# Designing a minibinder for a ModE family regulator

The target is a ModE family transcriptional regulator from Burkholderiales.

Target sequence: MPSQAIDPHVRFRMRIHHDGSIAIGPGKVALLEAVRERGSISAAARHLNMSYRRAWMLIDELNRSLEMPATHAEMGGQRGGGCVLTPVGESIVALYRGIEETAYAACTAQIHALDKLLKR

Starting binder sequence: MRELSEAERRLLEIFLRGTRRIGGATSEEEALRAFDEFVREFERAARETGMDESPFADRLLALLYAVFQEARRRVEERNQ

Here is the predicted structure of the unmutated complex.
């Protein structure tokens, strides 16, 4: 019998604080990934079942927290709905997911132990 | 489309009111509040008229956001 994955009731969600506020978290990173895949904030919001307003506010909040913005408008005609990740935006996604993966791999036993303590 | 549909005209009217209110803001809080109000109104109208996935609506929202960013930039310059 191949080994089965144990029911993953526990999800690891990381928030990175800077100067007393949440700068980067799972919601903003998922949105950056959706923008990268979909090419606009509108399409990303629809993909994530998120209001357009919320998606734009998250992007704006993230960009204001950075030395260099994570997104920029795609310049086909200067005006339009296109949006792409900058190198900073790509780095944020890669670093965040890399930290998440490393932490999960290093702490699998502890995560599973916590899962056993939680009420079913 | 050479003429705007009724739905498109409704969305454009919300956009134009939003640009005036946001563009006239004198504080970041005022600009943000106005932007929030008009985005909510715009999204509601888009749903009611079947325009919530329309490229026309998407473009107007992107432009409204650009108006907001410019208004905030101007306010920040005054505070330096």
């Amino acid at each position: 019998m191949p080994s089965q994955a144990i029911d993953p009731h526990v999800r690891f969600r990381m928030r990175i604080h800077h100067d007393g506020s949440i700068a980067i978290g799972p919601g903003k990173v998922a949105l950056l990934e959706a923008v990268r895949e979909r090419g606009s904030i509108s399409a990303a919001a629809r993909h994530l079942n998120m209001s357009y307003r919320r998606a734009w506010m998250l992007i704006d909040e993230l960009n204001r927290s950075l030395e260099m913005p994570a997104t920029h408008a795609e310049m086909g005609g200067q005006r339009g709905g296109g949006c792409v990740l900058t190198p900073v935006g790509e780095s944020i996604v890669a670093l965040y997911r890399g930290i998440e993966e490393t932490a999960y791999a290093a702490c699998t036993a502890q995560i599973h132990a916590l899962d056993k303590l939680l009420k079913r | 489309m050479r003429e705007l549909s009724e739905a498109e005209r409704r969305l454009l009217e919300i956009f134009l009111r939003g640009t005036r209110r946001i563009g006239g803001a004198t504080s970041e809080e005022e600009a943000l509040r106005a932007f929030d109000e008009f985005v909510r109104e715009f999204e509601r109208a888009a749903r009611e008229t079947g325009m919530d996935e329309s490229p026309f609506a998407d473009r107007l929202l992107a432009l409204l956001y650009a108006v907001f960013q410019e208004a905030r930039r101007r306010v920040e310059e005054r505070n330096q």

All structures and outcomes here are computed from models of the binding interface rather than measured.

## Around target R53, and outside the interface

What does R40D do in the binder's second helix? It is predicted to weaken binding relative to the starting design. Binder R40 lies against target R53 even though both are positively charged, so an aspartate might seem the better partner. With D40, however, the binder cannot be placed on the target with confidence, leaving no contacts to interpret. The packing of the long arginine may be worth more than the repulsion costs. The starting design remains the template, the best design so far and the one in which new mutations are made.

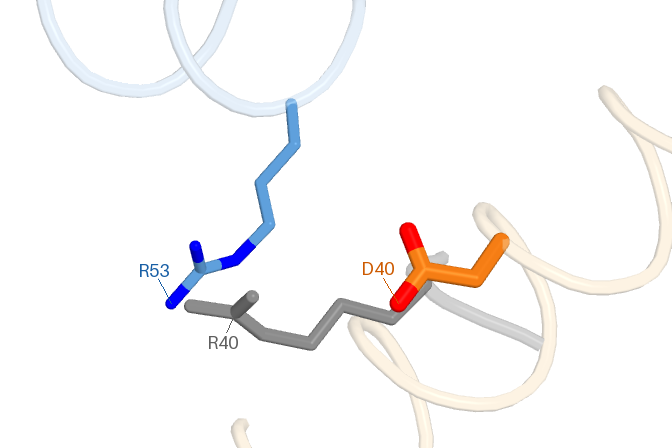
Binder mutation R40D beside target R53, with the old side chain in gray, the new one in orange and the target residue in blue. Each close-up shows one of several predicted models, with close polar atoms joined by dashes; only those that persist from model to model count as bonds in the text.

How does R9E, a charge reversal in the binder's first helix, fare? This mutation is predicted to be neutral. Neither the arginine nor the glutamate makes a lasting contact with the target, which probably explains why the charge matters so little. The template keeps R9.

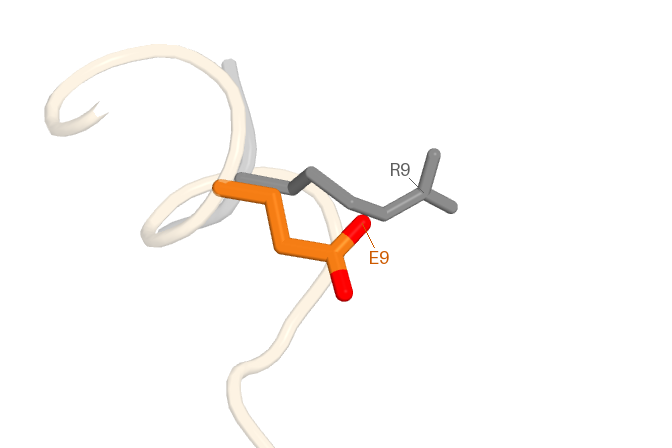
Binder mutation R9E, with no target residue near enough to be drawn.

## Target S40, S42 and R46

What happens with A62D in the binder's third helix? The design is predicted to bind about as well as the template. Binder A62 only grazes target Y52 and G81, whereas the aspartate rests against target S40 and G82 and hydrogen bonds to the backbone of target I41.

Elsewhere, binder V39 trades target R53 for Y52 and binder Y65 gains contact with target I41, but binder E43 loses its hydrogen bond to the backbone of target Y52. These gains and losses may cancel. The template is unchanged.

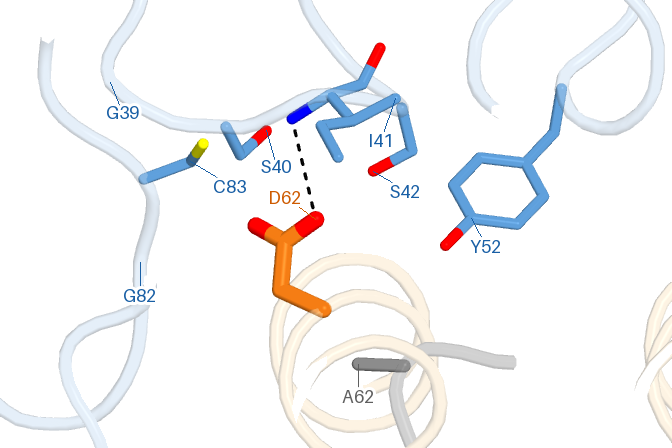
Binder mutation A62D among target residues including S40, I41, S42, Y52 and G82.

And what of E53K/A62D, which adds a mutation in the loop before the binder's third helix? The pair is predicted to bind far better and becomes the template. Binder E53 lay against target R46, which the lysine hardly reaches. The binder shifts its pose, and its D62 now hydrogen bonds to target S40 and to both the side chain and backbone of target S42, while resting on target G81. Binder D36, V39 and Y65 gain packing against target W56, Y52 and I41, respectively.

Serine hydroxyls and backbone amides are good hydrogen bond donors for a carboxylate. Since A62D alone is neutral, E53K matters in this pairing, perhaps by loosening the loop from target R46 so that the aspartate can settle among those donors. Whether E53K would help on its own is unknown.

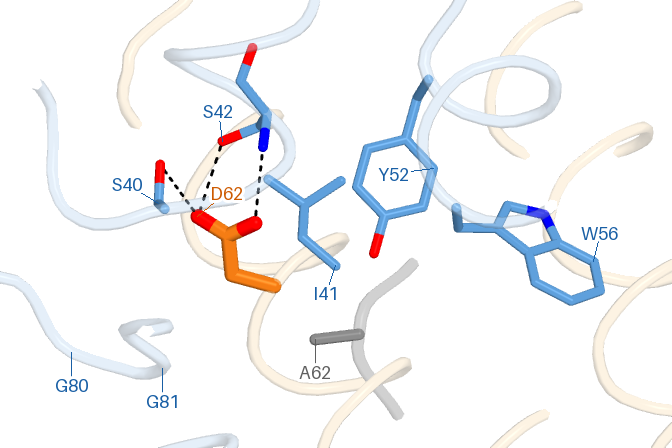
Binder mutation A62D in the E53K/A62D design, with target residues including S40, I41, S42 and G81.

## The target helix bearing R53 and W56

How does R40K, which keeps the positive charge in the binder's second helix, compare with the template? It is predicted to be strongly deleterious. The lysine still sits near the like charge of target R53 but lacks the packing that arginine makes there. Binder D36 also loses contact with target W56, although binder D62 gains contacts with target S40 and I41.

The flat guanidinium groups of two arginines can stack, which lysine's amine cannot imitate. Lysine may therefore keep the repulsion without the compensation. The template retains R40.

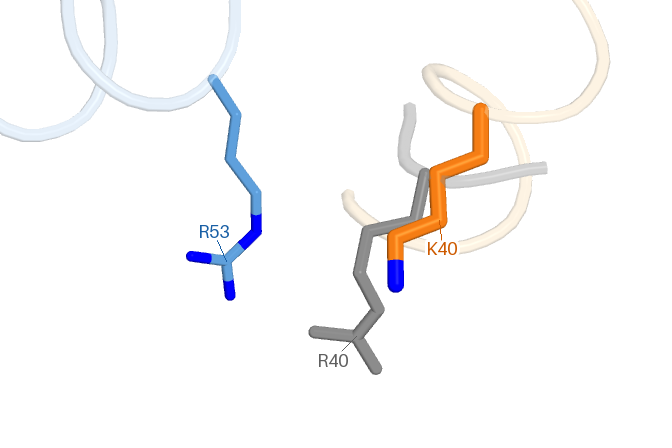
Binder mutation R40K next to target R53.

What is the effect of D36Y, one turn earlier on the same binder helix? The mutation is computed to be unfavorable and is not kept. Binder D36 forms a salt bridge with target R53 and touches target W56. The tyrosine hydrogen bonds to target R53 and lies against it and target M57, while binder F68 gains contact with target W56. A bulky, rigid ring may fit this site less well, though the contacts alone do not explain the decline.

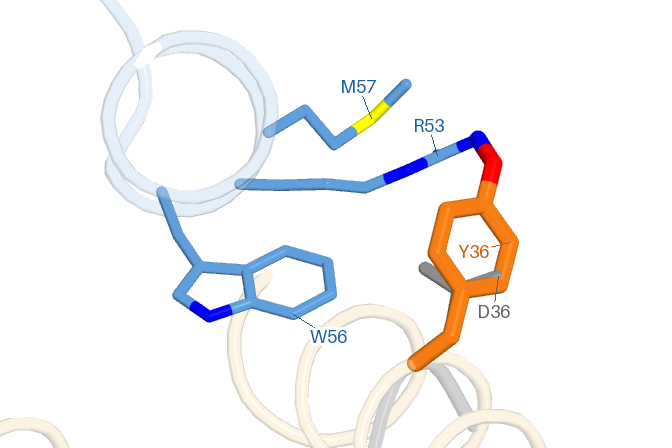
Binder mutation D36Y with target R53, W56 and M57.

What comes of E3P/R40D, in the binder's N-terminal loop and second helix? This design is predicted to bind far worse, so the template stands. Binder position 3 has no persistent target contact with either residue. At binder position 40, the arginine's packing against target R53 disappears, and the aspartate finds no stable partner despite its opposite charge. Binder D62 also loses a hydrogen bond to target S42 while gaining contacts with target S40 and I41. The earlier R40D design makes that mutation the likelier cause, but this pair cannot separate the two.

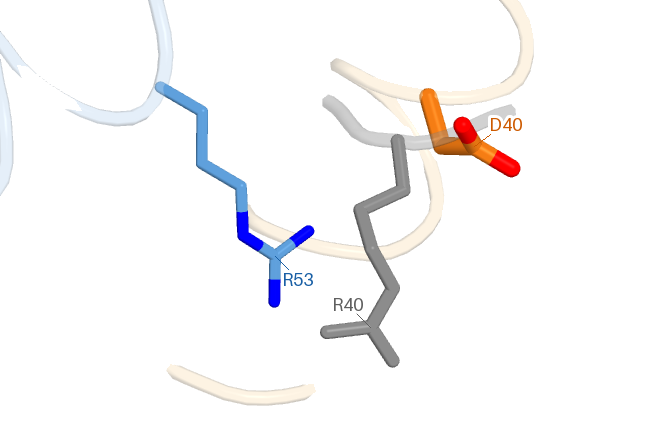
Binder mutation R40D in the E3P/R40D design, with target R53.

## Target Y52, W56 and the nearby serines

How does the design respond to Y65N in the binder's third helix? The mutation is predicted to strengthen binding and joins the template. Binder Y65 rests against target I41 and A73, whereas the asparagine lies against target W56 and hydrogen bonds to it. Tryptophan offers a ring NH as well as a broad nonpolar face, and a short amide may be well placed to use it.

Neighboring contacts rearrange too. Binder D58 gains a hydrogen bond to target S42 as binder D62 loses one, binder L61 and D62 gain packing against target S42 and S40, respectively, and binder D36 leaves target W56. The benefit may thus extend beyond the asparagine's own bond.

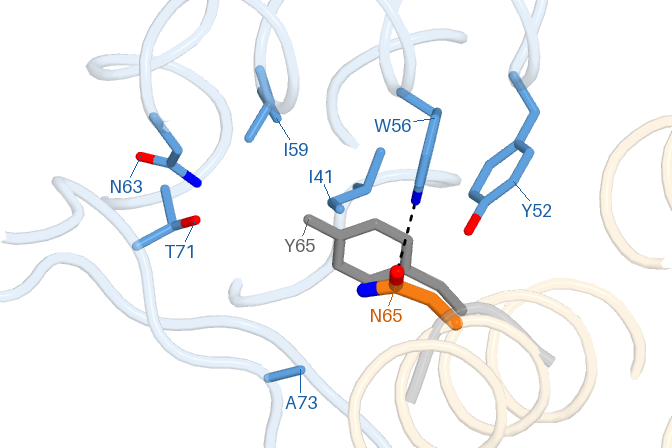
Binder mutation Y65N with target residues including I41, Y52, W56 and A73.

What do L61A/R72P, both in the binder's third helix, do together? They are predicted to be severely damaging, and neither is carried forward. In the template, binder L61 nestles against target S42 and Y52, and its backbone hydrogen bonds to that tyrosine. Binder R72 forms a salt bridge with target D60.

The mutant has no reliable pose. Alanine removes most of the leucine's nonpolar surface, while proline removes a charge and tends to break helices, so either mutation or both could be responsible.

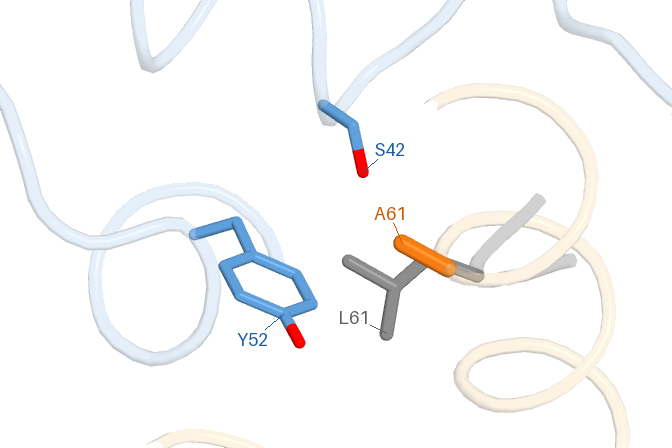
Binder mutation L61A in the L61A/R72P design, with target S42 and Y52.

What follows from D62N, which turns an acid into an amide in the binder's third helix? The design is predicted to bind worse. Binder D62 hydrogen bonds to target S40 and the backbone of target I41, and fits against target S40, G81 and G82. The asparagine only brushes these residues, and binder L61 loses contact with target S42. Because the two side chains are nearly the same size, the site probably favors the charged carboxylate, whose oxygens both accept hydrogen bonds. The template keeps D62.

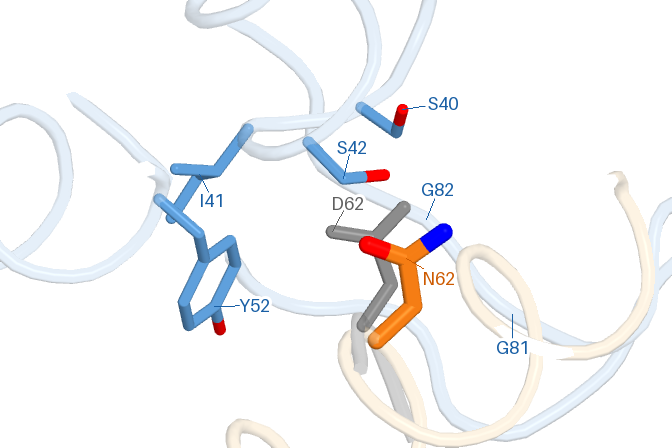
Binder mutation D62N with target S40, I41, S42, Y52, G81 and G82.

How does F35R/D52T fare, with one mutation in the binder's second helix and one in the following loop? The combination is computed to be highly unfavorable and is dropped. Binder F35 sits against target Y52 and W56, while binder D52 has only a glancing contact with target R46. The mutant cannot be positioned with confidence. Putting a charge in place of a ring at this aromatic patch is a plausible cause, but neither mutation is tested alone.

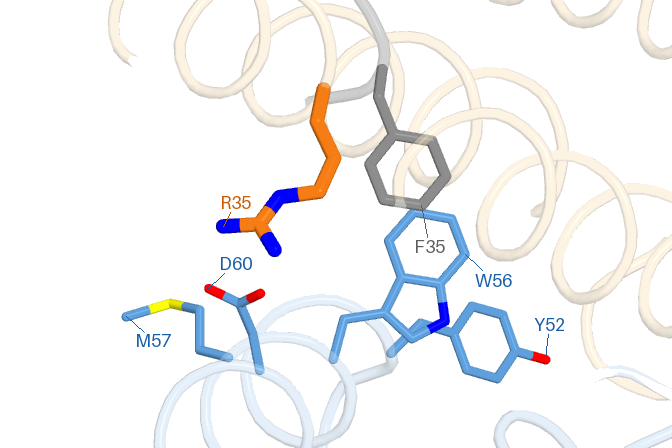
Binder mutation F35R in the F35R/D52T design, with target Y52, W56, M57 and D60.

## From target W56 to D60

What does L32R do, early in the binder's second helix? It is predicted to be beneficial, and this design becomes the template. The leucine lies against target W56, whereas the arginine reaches target D60 and forms a salt bridge. That pairing appears to outweigh both the lost packing and the nearby positive charge of target R64.

Around the serines, binder D62 regains a hydrogen bond to target S42 and moves its packing there from target S40. Binder D58 loses its hydrogen bond to target S42, and binder L61 its packing against it.

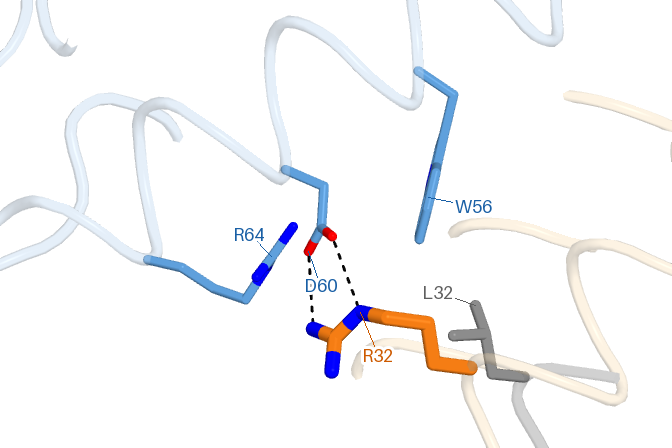
Binder mutation L32R with target W56, D60 and R64.

What about D36L, a nonpolar substitution in the binder's second helix? It is predicted to be tolerated, with no clear gain. The salt bridge from binder D36 to target R53 gives way to leucine packing against target W56 and M57. Binder R32 and F35 also gain contact with target W56 and Y52, respectively. Nonpolar packing can apparently replace the salt bridge, and leucine may fit where the larger tyrosine does less well. The template keeps D36.

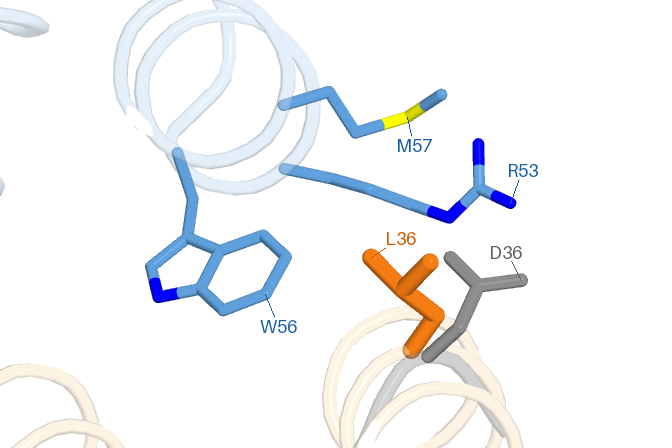
Binder mutation D36L with target R53, W56 and M57.

How does N65F in the binder's third helix compare? Predicted binding is about the same, so N65 stays in the template. Phenylalanine gives up the hydrogen bond to target W56 but spreads across target I41, W56, I59 and D60. The pose shifts, bringing a salt bridge between binder E28 and target R64, among other gains. In exchange, binder V39 and R40 lose their packing against target R53, and binder E43 loses its bond to the backbone of target Y52.

These changes may offset one another. Since phenylalanine is tolerated, smaller size alone is unlikely to explain the benefit of Y65N.

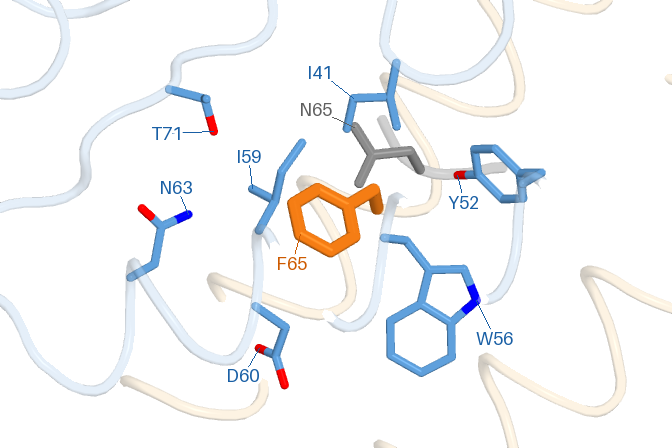
Binder mutation N65F with target residues including I41, W56, I59 and D60.

## Target R46 and the binder's N-terminus

What is the effect of D58A, near the start of the binder's third helix? The mutation is predicted to be neutral and is not adopted. Binder D58 touches target S42 and forms a salt bridge with target R46, while the alanine merely skims that serine. Binder R59 gains a hydrogen bond to the backbone of target G80. Either this compensates, or the salt bridge contributes little to begin with.

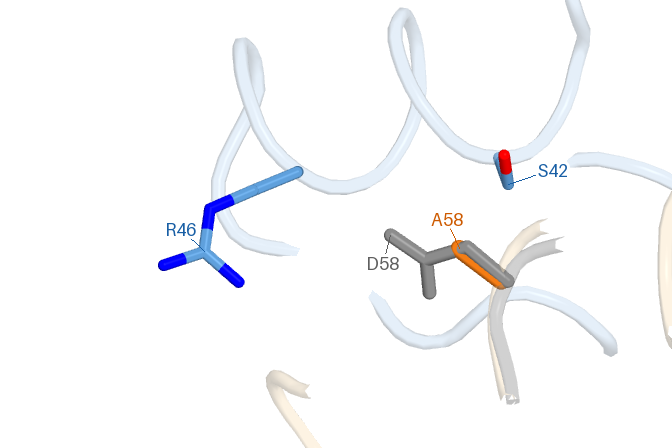
Binder mutation D58A with target S42 and R46.

What does E3P do alone in the binder's N-terminal loop? It is computed to make no appreciable difference, and the template is unchanged. Neither residue holds a contact with the target, although binder F35 gains packing against target Y52. The template has changed since E3P/R40D, but this result supports R40D as the source of that pair's large predicted loss.

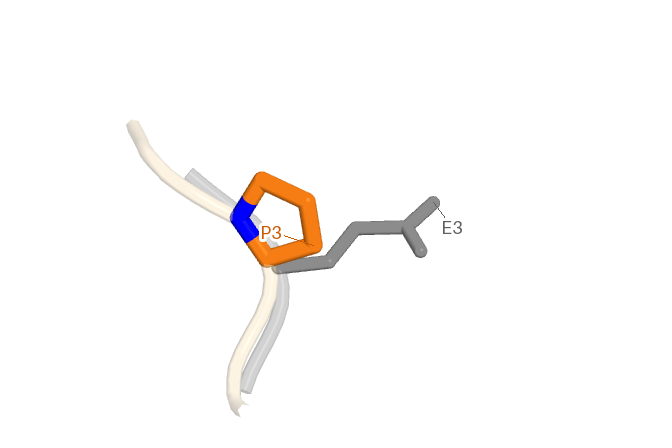
Binder mutation E3P, with no target residue close enough to show.

## What this target wants from a binder

The best design carries L32R/E53K/A62D/Y65N. Its interface is modelled with confidence, and it is predicted to bind far better than the starting design.

Final binder sequence: MRELSEAERRLLEIFLRGTRRIGGATSEEEARRAFDEFVREFERAARETGMDKSPFADRLLDLLNAVFQEARRRVEERNQ

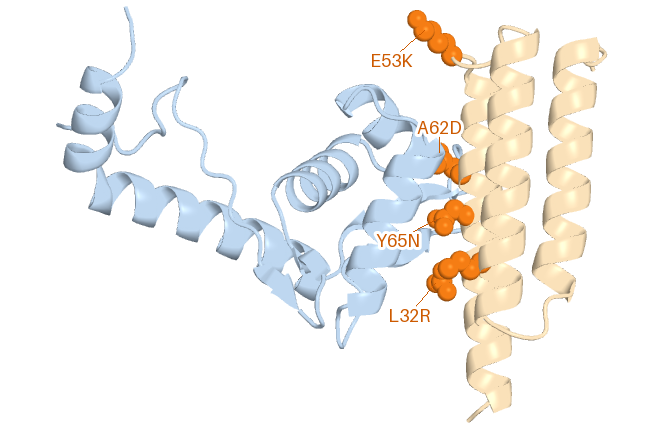
The whole final complex, with the target in pale blue, the binder in pale orange and the side chains that differ from the start as orange spheres.

At target S40 and S42, the predictions favor an aspartate at binder position 62 over its amide counterpart, with the large gain appearing when binder K53 accompanies it. At target D60, they favor an arginine reaching from binder position 32. Beside target R53, they favor arginine at binder position 40, probably for its packing, over both lysine and aspartate.

Target Y52 and W56 are covered by nonpolar binder residues F35, V39, L61 and F68, and binder E43 hydrogen bonds to the adjoining target backbone, though none of these is tested alone. Two nearby binder positions allow a choice of chemistry. Position 65 accepts a hydrogen-bonding asparagine or a nonpolar phenylalanine, and position 36 accepts a salt-bridging aspartate or a leucine. Tyrosine is predicted to do worse than the polar option at each.

The predictions argue against replacing binder R40 on the basis of charge alone, and against the pairs L61A/R72P and F35R/D52T, each of which removes a nonpolar side chain from the aromatic patch. They show little to gain from the mutations tried at binder positions 3, 9 and 58.